Interviewer: What is the target, and where is its site?

Designer: It is a bacterial terminase, possibly just one domain. The site is a largely helical surface with adjoining loops, mixing hydrophobic and charged side chains.

Interviewer: Here is the target sequence: MKPPKYLKRPGRQLFRRIQAEYGITDAGGIALLVRAAECQDRLAAAWKIIDEEGEVTRDRYGNSRLHPAMALEKDARAGFLQAMKQLNLDVEPLKSPGRQGKKF

And here is the starting binder, a nanobody: QVQLQESGGGLVQAGGSLRLSCAASGRTFFIFPMGWFRQAPGKEREFVAAISNTGDLTKYVDSVKGRFTISRDNSKNTVYLEMNSLKPEDTAVYYCGATTGSWHRSGKPSVYDYWGQGTQVTVSS

This is the structural model for those sequences.
């Protein structure tokens, strides 16, 4: 399956690599893979912004504030790692915290 | 989980060059920002260079800028450190590390969850 066209290079590369190595074909696994790829794109963008602009910015009054990209980075990194964990590639992907009610 | 193995260290004269490699096992190498660190006897492990998981962002400690280059080849699950114009002060055990932490903290050893065993670099005067 080809990666969604809206993915940028970081997300597309991740999508293709995981799919090629694991042959993911089920709808739940594909949804997790798309999520991980989307998070990878947001991470790459946020990291570049933070490197270029710094972790701290100033508001209109000269007060220091955390760069908004820091919160975006944190949320995207959490989402990325969660999707990668749920794609646990030693066994079938988990679709919820609980089991699907049956053993494999 | 990822296992890391450094290679390419050795003895070299000042002004010389070495290329270190860090081979990763495991299928998820490409998700990790990677770093090179070094430790001289009696000193703490110090930052040398880091590279983002996609390879498009790099950072270096000031003392190696212009002399060292970090790169990665995700198709070979390998990170490189090309070291040129080596000085005796570069003598250390070099370690590669992998992190799931934030990029802005990639210069801190404490954010790295996986480490290799290290490779010795000795620069003689």
């Amino acid at each position: 399956m080809k990666p969604p066209k809206y993915l940028k290079r970081p997300g597309r590369q991740l999508f293709r690599r995981i799919q090629a190595e694991y042959g993911i074909t089920d709808a739940g696994g594909i949804a997790l893979l798309v999520r991980a790829a989307e998070c990878q794109d947001r991470l790459a963008a946020a990291w570049k912004i933070i490197d270029e602009e710094g972790e701290v910015t100033r508001d209109r009054y000269g007060n220091s504030r955390l760069h908004p990209a820091m919160a975006l980075e944190k949320d995207a990194r959490a989402g990325f790692l969660q999707a990668m964990k749920q794609l646990n590639l030693d066994v079938e992907p988990l679709k919820s915290p609980g089991r699907q009610g049956k053993k494999f | 989980q990822v296992q890391l193995q450094e290679s390419g260290g050795g003895l070299v004269q000042a002004g010389g060059s070495l290329r270190l490699s860090c081979a990763a096992s495991g299928r998820t190498f490409f998700i990790f920002p990677m770093g090179w660190f070094r430790q001289a006897p009696g000193k703490e492990r110090e930052f040398v260079a880091a590279i983002s998981n996609t390879g498009d962002l790099t950072k270096y400690v000031d003392s190696v800028k212009g002399r060292f280059t970090i790169s990665r080849d995700n198709s070979k699950n390998t990170v490189y450190l090309e070291m040129n114009s080596l000085k005796p002060e570069d003598t250390a055990v070099y370690y590669c590390g992998a992190t799931t932490g934030s990029w802005h903290r990639s210069g801190k050893p404490s954010v790295y969850d996986y480490w290799g065993q290290g490779t010795q670099v000795t620069v003689s005067s």

How should we read the comparisons?

Designer: Structures and binding effects alike come from computational prediction, not measurement. Numbering runs sequentially along each chain, without an antibody scheme. The nanobody's CDR1 loop lies near target Ile18 and Phe80, CDR2 near Gln40 and Trp47, and CDR3 near Met70 and Leu81. Each candidate adds binder substitutions to the parent, the best design so far.

Interviewer: Is F30G+W103Q+H104I likely to make the binder stickier?

Designer: No, likely far less sticky, with no dependable placement. In the parent, Phe30 rests against target Leu14, Arg17 and Ile18. Trp103 lies on target Trp47 and hydrogen-bonds to Asp51, while His104 meets target Ile50, Glu55 and Met70. Removing three rings together plausibly costs too much contact surface.

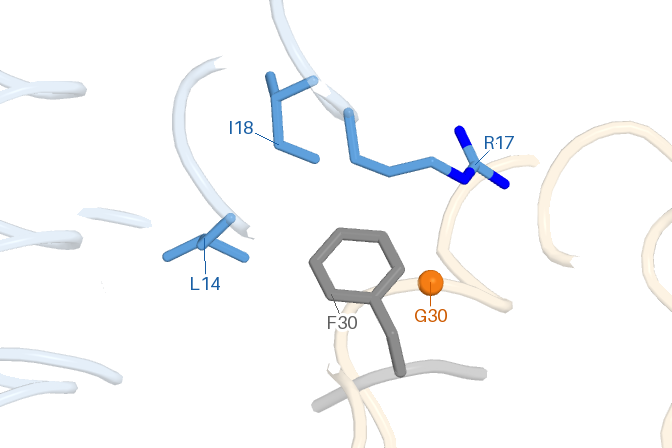
F30G beside target Leu14, Arg17 and Ile18, with the old side chain gray, the new orange and target residues blue. These views use one predicted model apiece and draw its polar contacts as dashes; the description keeps to bonds found in a majority of the models.

Interviewer: Which direction does binding move with I31P+T100A+G101N?

Designer: Sharply downward in the prediction, which leaves the pose uncertain. Ile31 had covered target Phe80 and Met84, Thr100 touched Leu81, and Gly101 grazed Arg77. Proline may distort CDR1, while alanine offers that hydrophobic patch less surface.

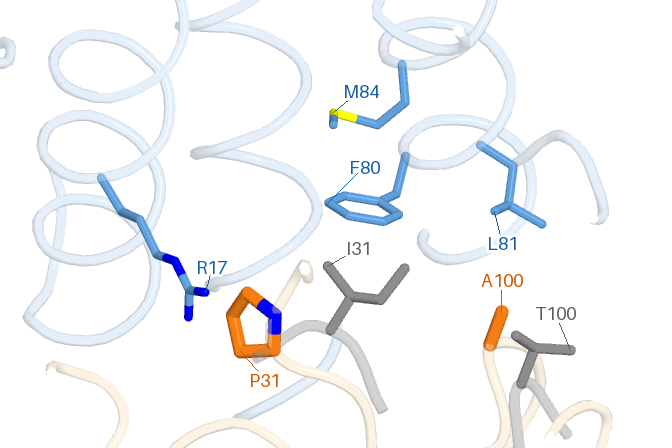
I31P+T100A with target Phe80, Leu81 and Met84.

Interviewer: With G101E+S102K, is binding tightened or loosened?

Designer: Loosened, by the look of the model. Both CDR3 positions previously skimmed target Arg77. Glu101 finds no lasting partner. Lys102 reaches target Glu73 and Arg77, but its positive charge may repel that arginine. A new contact between binder Tyr114 and target Leu94 apparently cannot compensate.

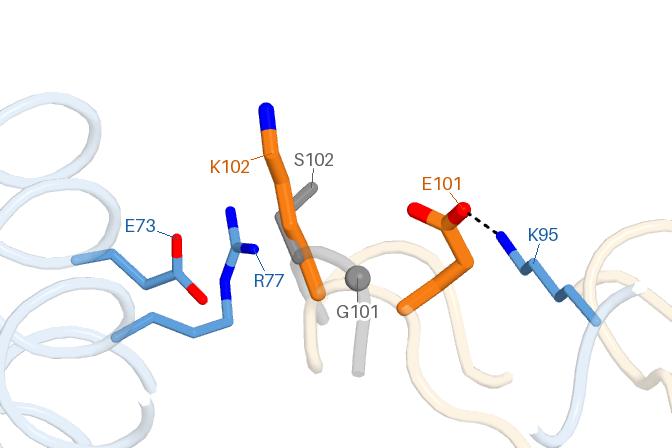
G101E+S102K with target Glu73, Arg77 and Lys95.

Interviewer: Is S52K+G101P a stronger or weaker binder than the parent?

Designer: Much weaker, as predicted, and not reliably docked. Little Ser52 sits against target Trp47, where lysine may not fit. Proline could also deny CDR3 a backbone shape that glycine allows beside target Arg77.

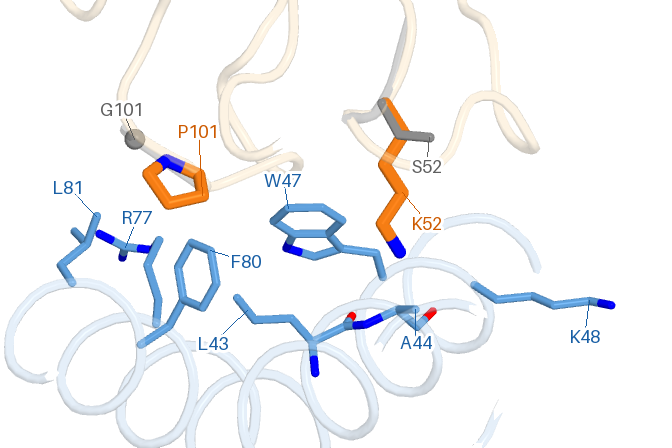
S52K+G101P laid onto the parent's pose, with target Trp47, Lys48 and Arg77.

Interviewer: How does L57Y+T100S affect the thermodynamic favourability of binding?

Designer: It is computed to go down. Leu57 spanned target Trp47 and Lys48, whereas tyrosine keeps only Trp47. Ser100 still touches target Leu81. The binder shifts, losing Thr54's contact with target Pro10 and Trp103's hydrogen bond to Asp51, so the cost may extend beyond the substituted positions.

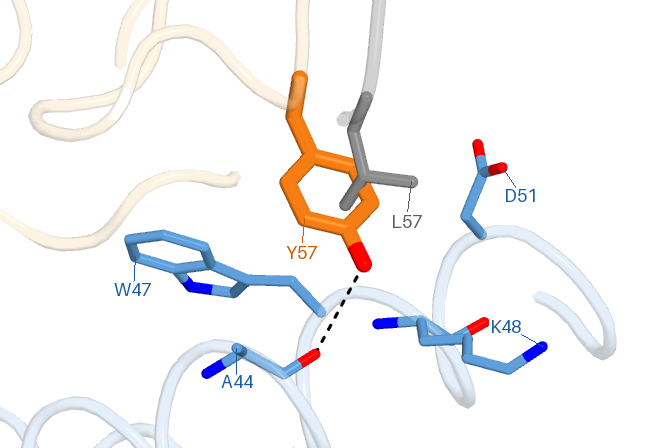
L57Y with target Trp47, Lys48 and Asp51.

Interviewer: Does R27N+T54S make this binder stickier?

Designer: Yes, it is predicted to be stickier, and becomes the parent. In CDR1, Arg27 leaned on target Glu21 and Tyr22. Asn27 instead hydrogen-bonds to the backbone of target Asp90 and Val91, a job that suits a short amide. In CDR2, Ser54 keeps threonine's contact with target Pro10 but drops Gln40. The new bonds may explain the gain, though neither substitution is tested alone.

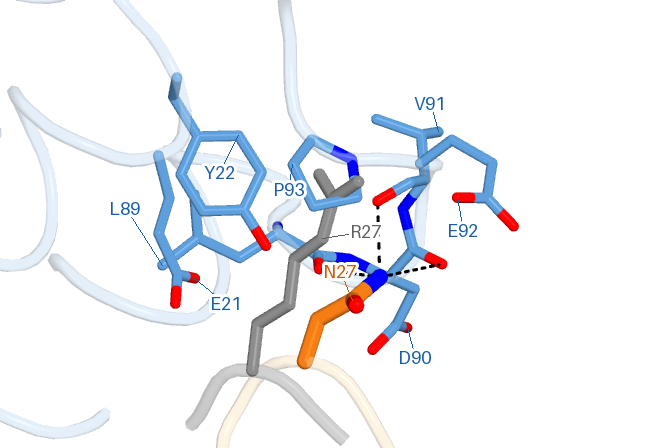
R27N with target Glu21, Tyr22, Asp90 and Val91.

Interviewer: Is T100I+S102T likely to make it stickier?

Designer: No, likely much less sticky, and no clear binding mode emerges. Isoleucine might seem a good partner for target Leu81, but it sacrifices Thr100's hydroxyl. Both replacements also add bulk, which CDR3 may not accommodate near target Leu81, Glu73 and Arg77.

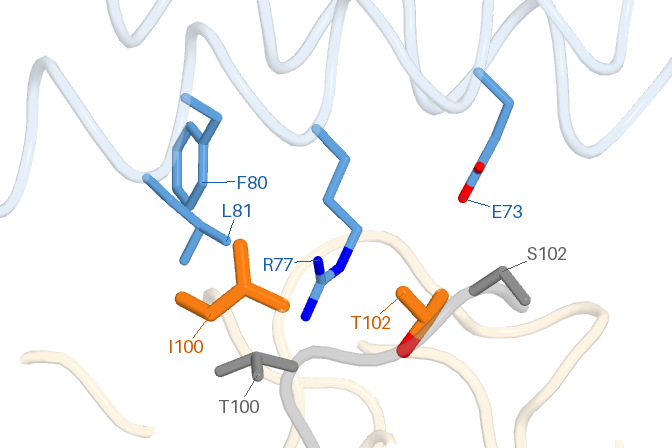
T100I+S102T with target Glu73, Arg77 and Leu81.

Interviewer: Which way does binding move with N27R+T99L+T100L?

Designer: Steeply downward, says the prediction, with no trustworthy pose. Asn27's bonding amide is gone, and leucines replace Thr100, beside target Leu81, and Thr99, which had no consistent contact. Since the starting design docks with Arg27, I suspect the CDR3 changes more.

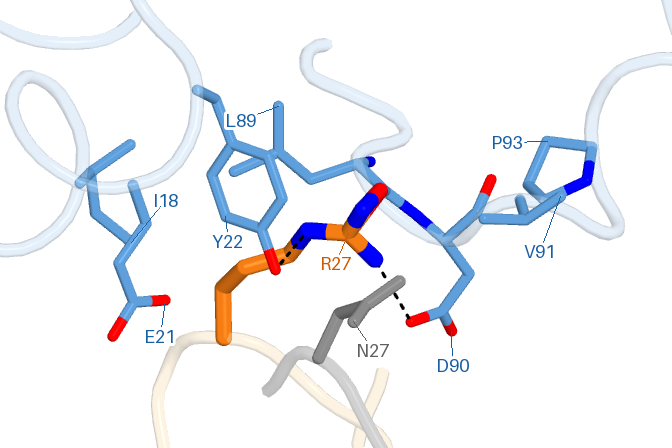
N27R with target Tyr22, Asp90 and Val91.

Interviewer: Does L57Q+T100G tighten or loosen binding?

Designer: It appears to loosen it greatly; the model cannot settle on a placement. Glutamine puts a polar group where leucine lay against target Trp47 and Lys48, and glycine leaves no side chain for target Leu81. Both plausibly erode hydrophobic contact.

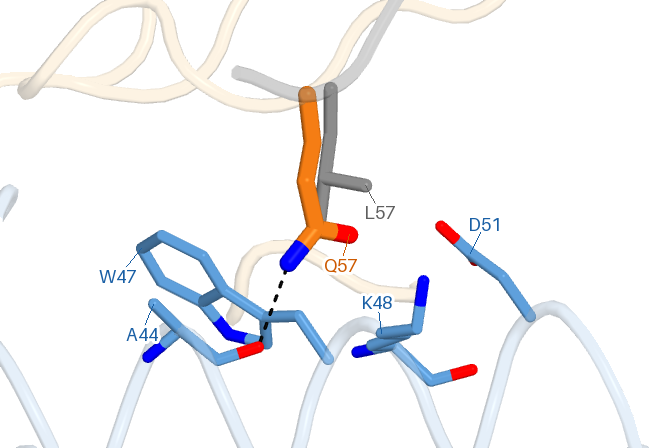
L57Q with target Trp47, Lys48 and Asp51.

Interviewer: Is N27R+H104P stronger or weaker than the parent?

Designer: Predicted weaker. Arg27 trades asparagine's bonds to the target loop for packing and a backbone hydrogen bond at target Tyr22. Pro104 keeps target Ile50 and Glu55 but loses Met70. Binder Thr28 and Trp103 gain packing against target Asp90 and Asp51, respectively, apparently too little to offset the losses.

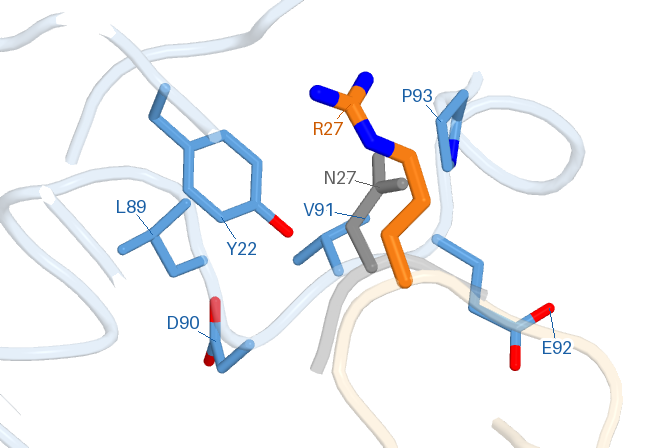
N27R with target Tyr22, Asp90, Val91 and Glu92.

Interviewer: What happens to the favourability of binding with N53R+S102F?

Designer: The computed favourability plunges, and the binder docks differently. Asn53 had hydrogen-bonded to target Gln40, whereas arginine lies on Trp47. Phe102 leaves serine's spot near target Glu73 and Arg77 for Trp47, Ile50, Glu55 and Met70, which Trp103 and His104 covered in the parent. These new contacts seem to displace the old arrangement.

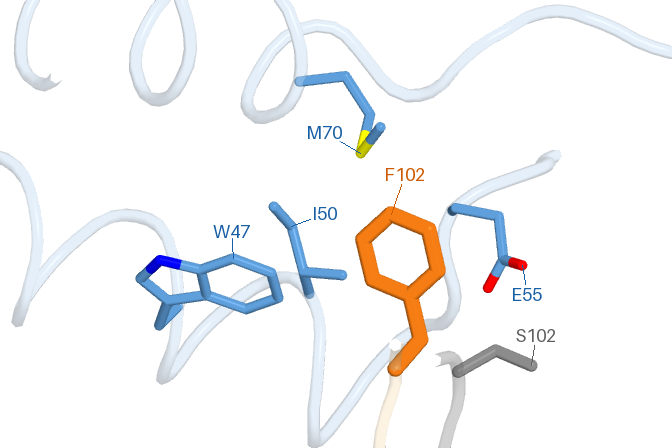
S102F with target Trp47, Ile50, Glu55 and Met70, the parent overlaid on the candidate's pose.

Interviewer: Does N27R+T100I+S106A make the binder stickier?

Designer: No, far less sticky in the model, with its position unresolved. Asn27's amide is removed, and Ser106 had no regular target partner to lose. Isoleucine again replaces the threonine beside target Leu81, making it a suspect without proving the case.

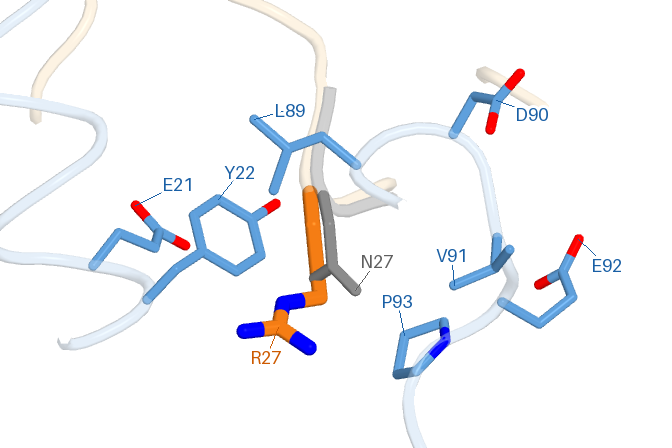
N27R with target Glu21, Tyr22, Asp90 and Val91.

Interviewer: Is N27V+S52T+L57Y likely to be stickier?

Designer: No, likely far less so, and it lacks a convincing pose. Valine's side chain cannot reproduce Asn27's hydrogen bonds to the target backbone. Threonine and tyrosine both enlarge CDR2 residues that touch target Trp47, possibly crowding it.

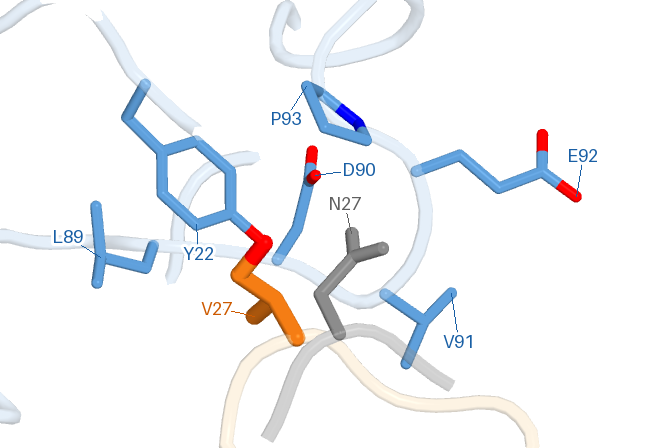
N27V with target Asp90, Val91 and Glu92.

Interviewer: Which direction does binding take with F30D+S102V?

Designer: Far downward, as modelled, with a shifted pose. Phe30 covered target Leu14, Arg17, Ile18 and Met84. Aspartate retains Leu14 and forms a salt bridge with Arg17, but loses the other two. Val102 meets target Met70 instead of grazing Glu73 and Arg77, and binder Lys59 pairs with target Asp51. The added charge pairs seem a poor exchange for hydrophobic cover.

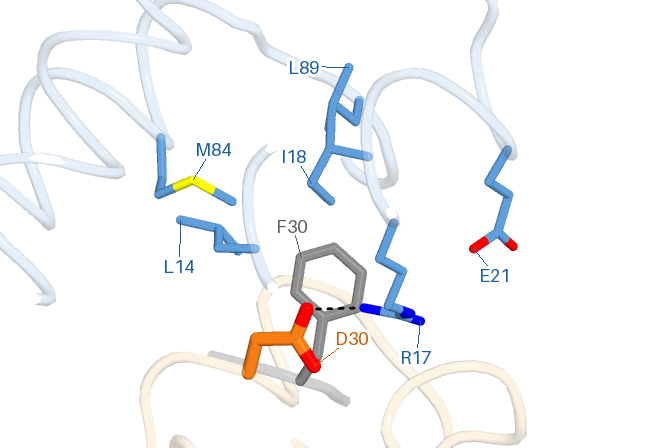
F30D with target Leu14, Arg17, Ile18 and Met84.

Interviewer: With T28G+P33V+L57M, is binding tightened or loosened?

Designer: Seemingly neither, so the parent stays. Gly28 brushes target Tyr22 rather than Leu89 and Asp90, and Val33 hardly meets target Trp47, like proline before it. Flexible, hydrophobic Met57 preserves target Trp47 and Lys48 and adds Asp51, while binder Phe30 loses Leu14 and Arg17. Gains and losses may cancel.

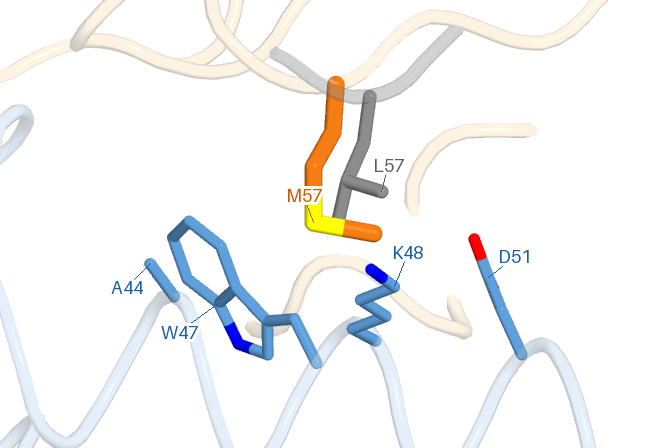
L57M with target Trp47, Lys48 and Asp51.

Interviewer: Is S54T+H104P+K108N a stronger or weaker binder?

Designer: Much weaker in the prediction. The pose moves, Thr54 touches target Gln40 instead of Pro10, and Pro104 again misses target Met70. Position 108 has no stable contact either way. Binder Lys59 and Arg105 gain salt bridges to target Asp51 and Glu55, respectively, without rescuing it.

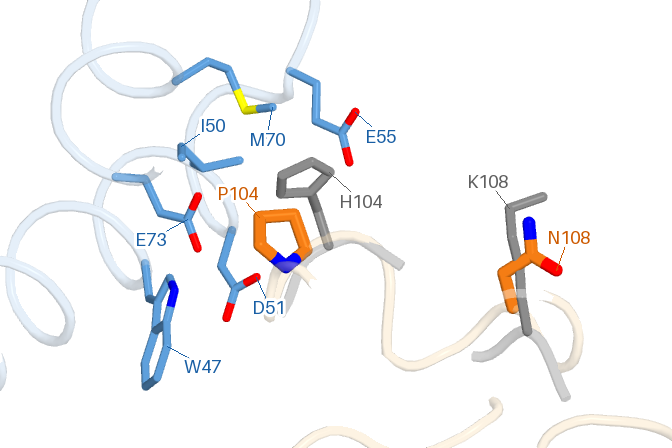
H104P+K108N with target Ile50, Glu55 and Met70.

Interviewer: How is the favourability of binding affected by N27R+P33S+K108R?

Designer: It is predicted to go up, making this the parent. Arg27 gives up asparagine's bonds but packs against target Tyr22, Asp90 and Glu92, with a backbone hydrogen bond to Tyr22 and a salt bridge to Glu92. Binder Ser54 loses target Pro10. Ser33, like proline, only skims target Trp47, and position 108 still has no steady partner. Earlier Arg27 designs showed no such bridge, so the accompanying substitutions may help indirectly.

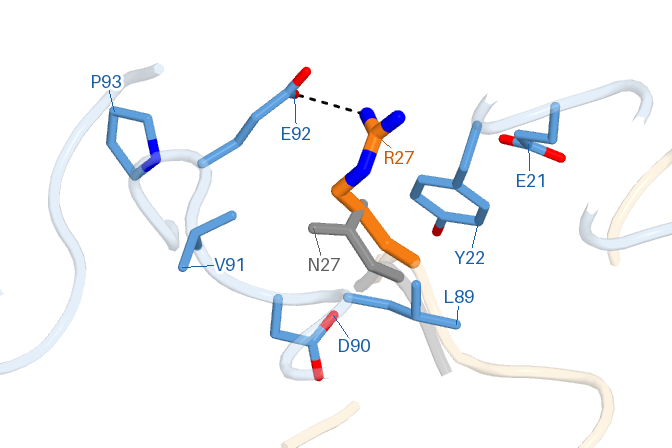
N27R with target Tyr22, Asp90 and Glu92.

Interviewer: Does S52T+H104L make this binder stickier?

Designer: No, it is expected to be far less sticky. Thr52 still meets target Trp47, and Leu104 keeps histidine's Glu55 and Met70 contacts while adding Ile50. The contacts don't explain this drop.

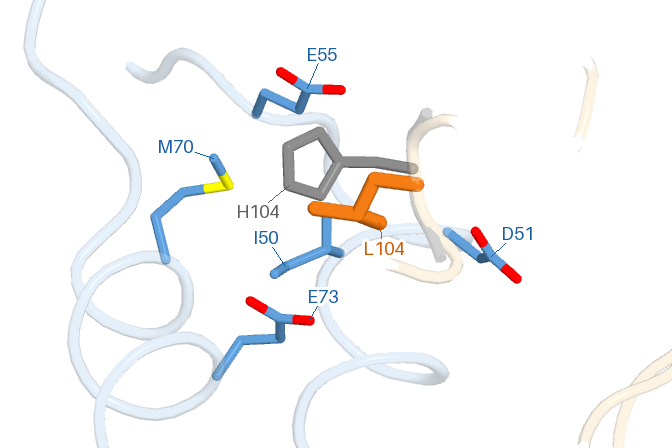
H104L with target Ile50, Glu55 and Met70.

Interviewer: Is T100I+H104L+S106A likely to increase stickiness?

Designer: No, likely a large decrease, without a credible pose. All three CDR3 substitutions remove polar groups: beside target Leu81, beside Glu55 and Met70, and at Ser106, which makes no sustained contact. That could alter the loop's shape, but their effects cannot be separated.

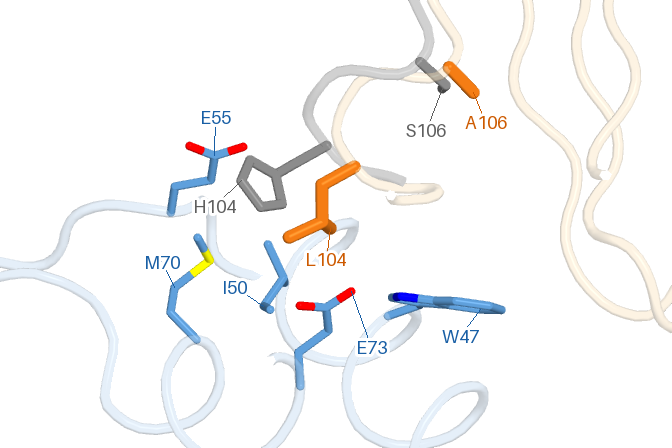
H104L+S106A with target Glu55, Met70 and Glu73.

Interviewer: Which design is best overall?

Designer: The one carrying P33S+T54S+K108R relative to the start, with Arg27 restored. It is predicted to bind better than the starting nanobody, with moderate confidence in its interface. Its sequence is QVQLQESGGGLVQAGGSLRLSCAASGRTFFIFSMGWFRQAPGKEREFVAAISNSGDLTKYVDSVKGRFTISRDNSKNTVYLEMNSLKPEDTAVYYCGATTGSWHRSGRPSVYDYWGQGTQVTVSS

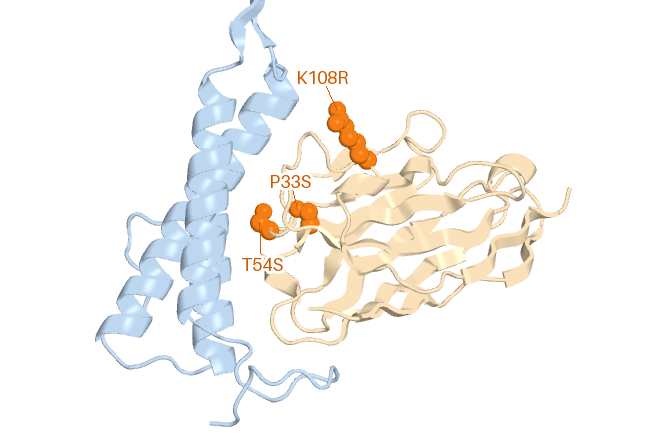
The final complex, with the target pale blue, the binder pale orange and side chains differing from the start as orange spheres.

Interviewer: What does this target want from a binder?

Designer: The predictions favor hydrophobic cover supported by well-placed polar contacts, though substitutions always came in groups, so individual preferences are inferences. In CDR1, they favor aromatic Phe30 over target Leu14, Arg17, Ile18 and Met84, and aliphatic Ile31 on Phe80 and Met84. Position 27 suits a hydrogen-bonding side chain: asparagine reaching the target loop's backbone, or arginine when it can reach Glu92.

In CDR2, they favor small Ser52 and a leucine, or perhaps methionine, at 57 against target Trp47, with Asn53 bonding to Gln40. In CDR3, they favor Thr100 on target Leu81, compact residues at 101 and 102, Trp103 at target Trp47 and Asp51, and His104 at Glu55 and Met70. The final model also pairs binder Asp56 with target Arg9 and binder Arg105 with target Glu55, while framework Asn74 makes a backbone hydrogen bond to target Arg17.

They argue against enlarging positions 52, 101 or 102, replacing Thr100 or His104, placing positive charge beside target Arg77, and giving up hydrophobic cover for a salt bridge.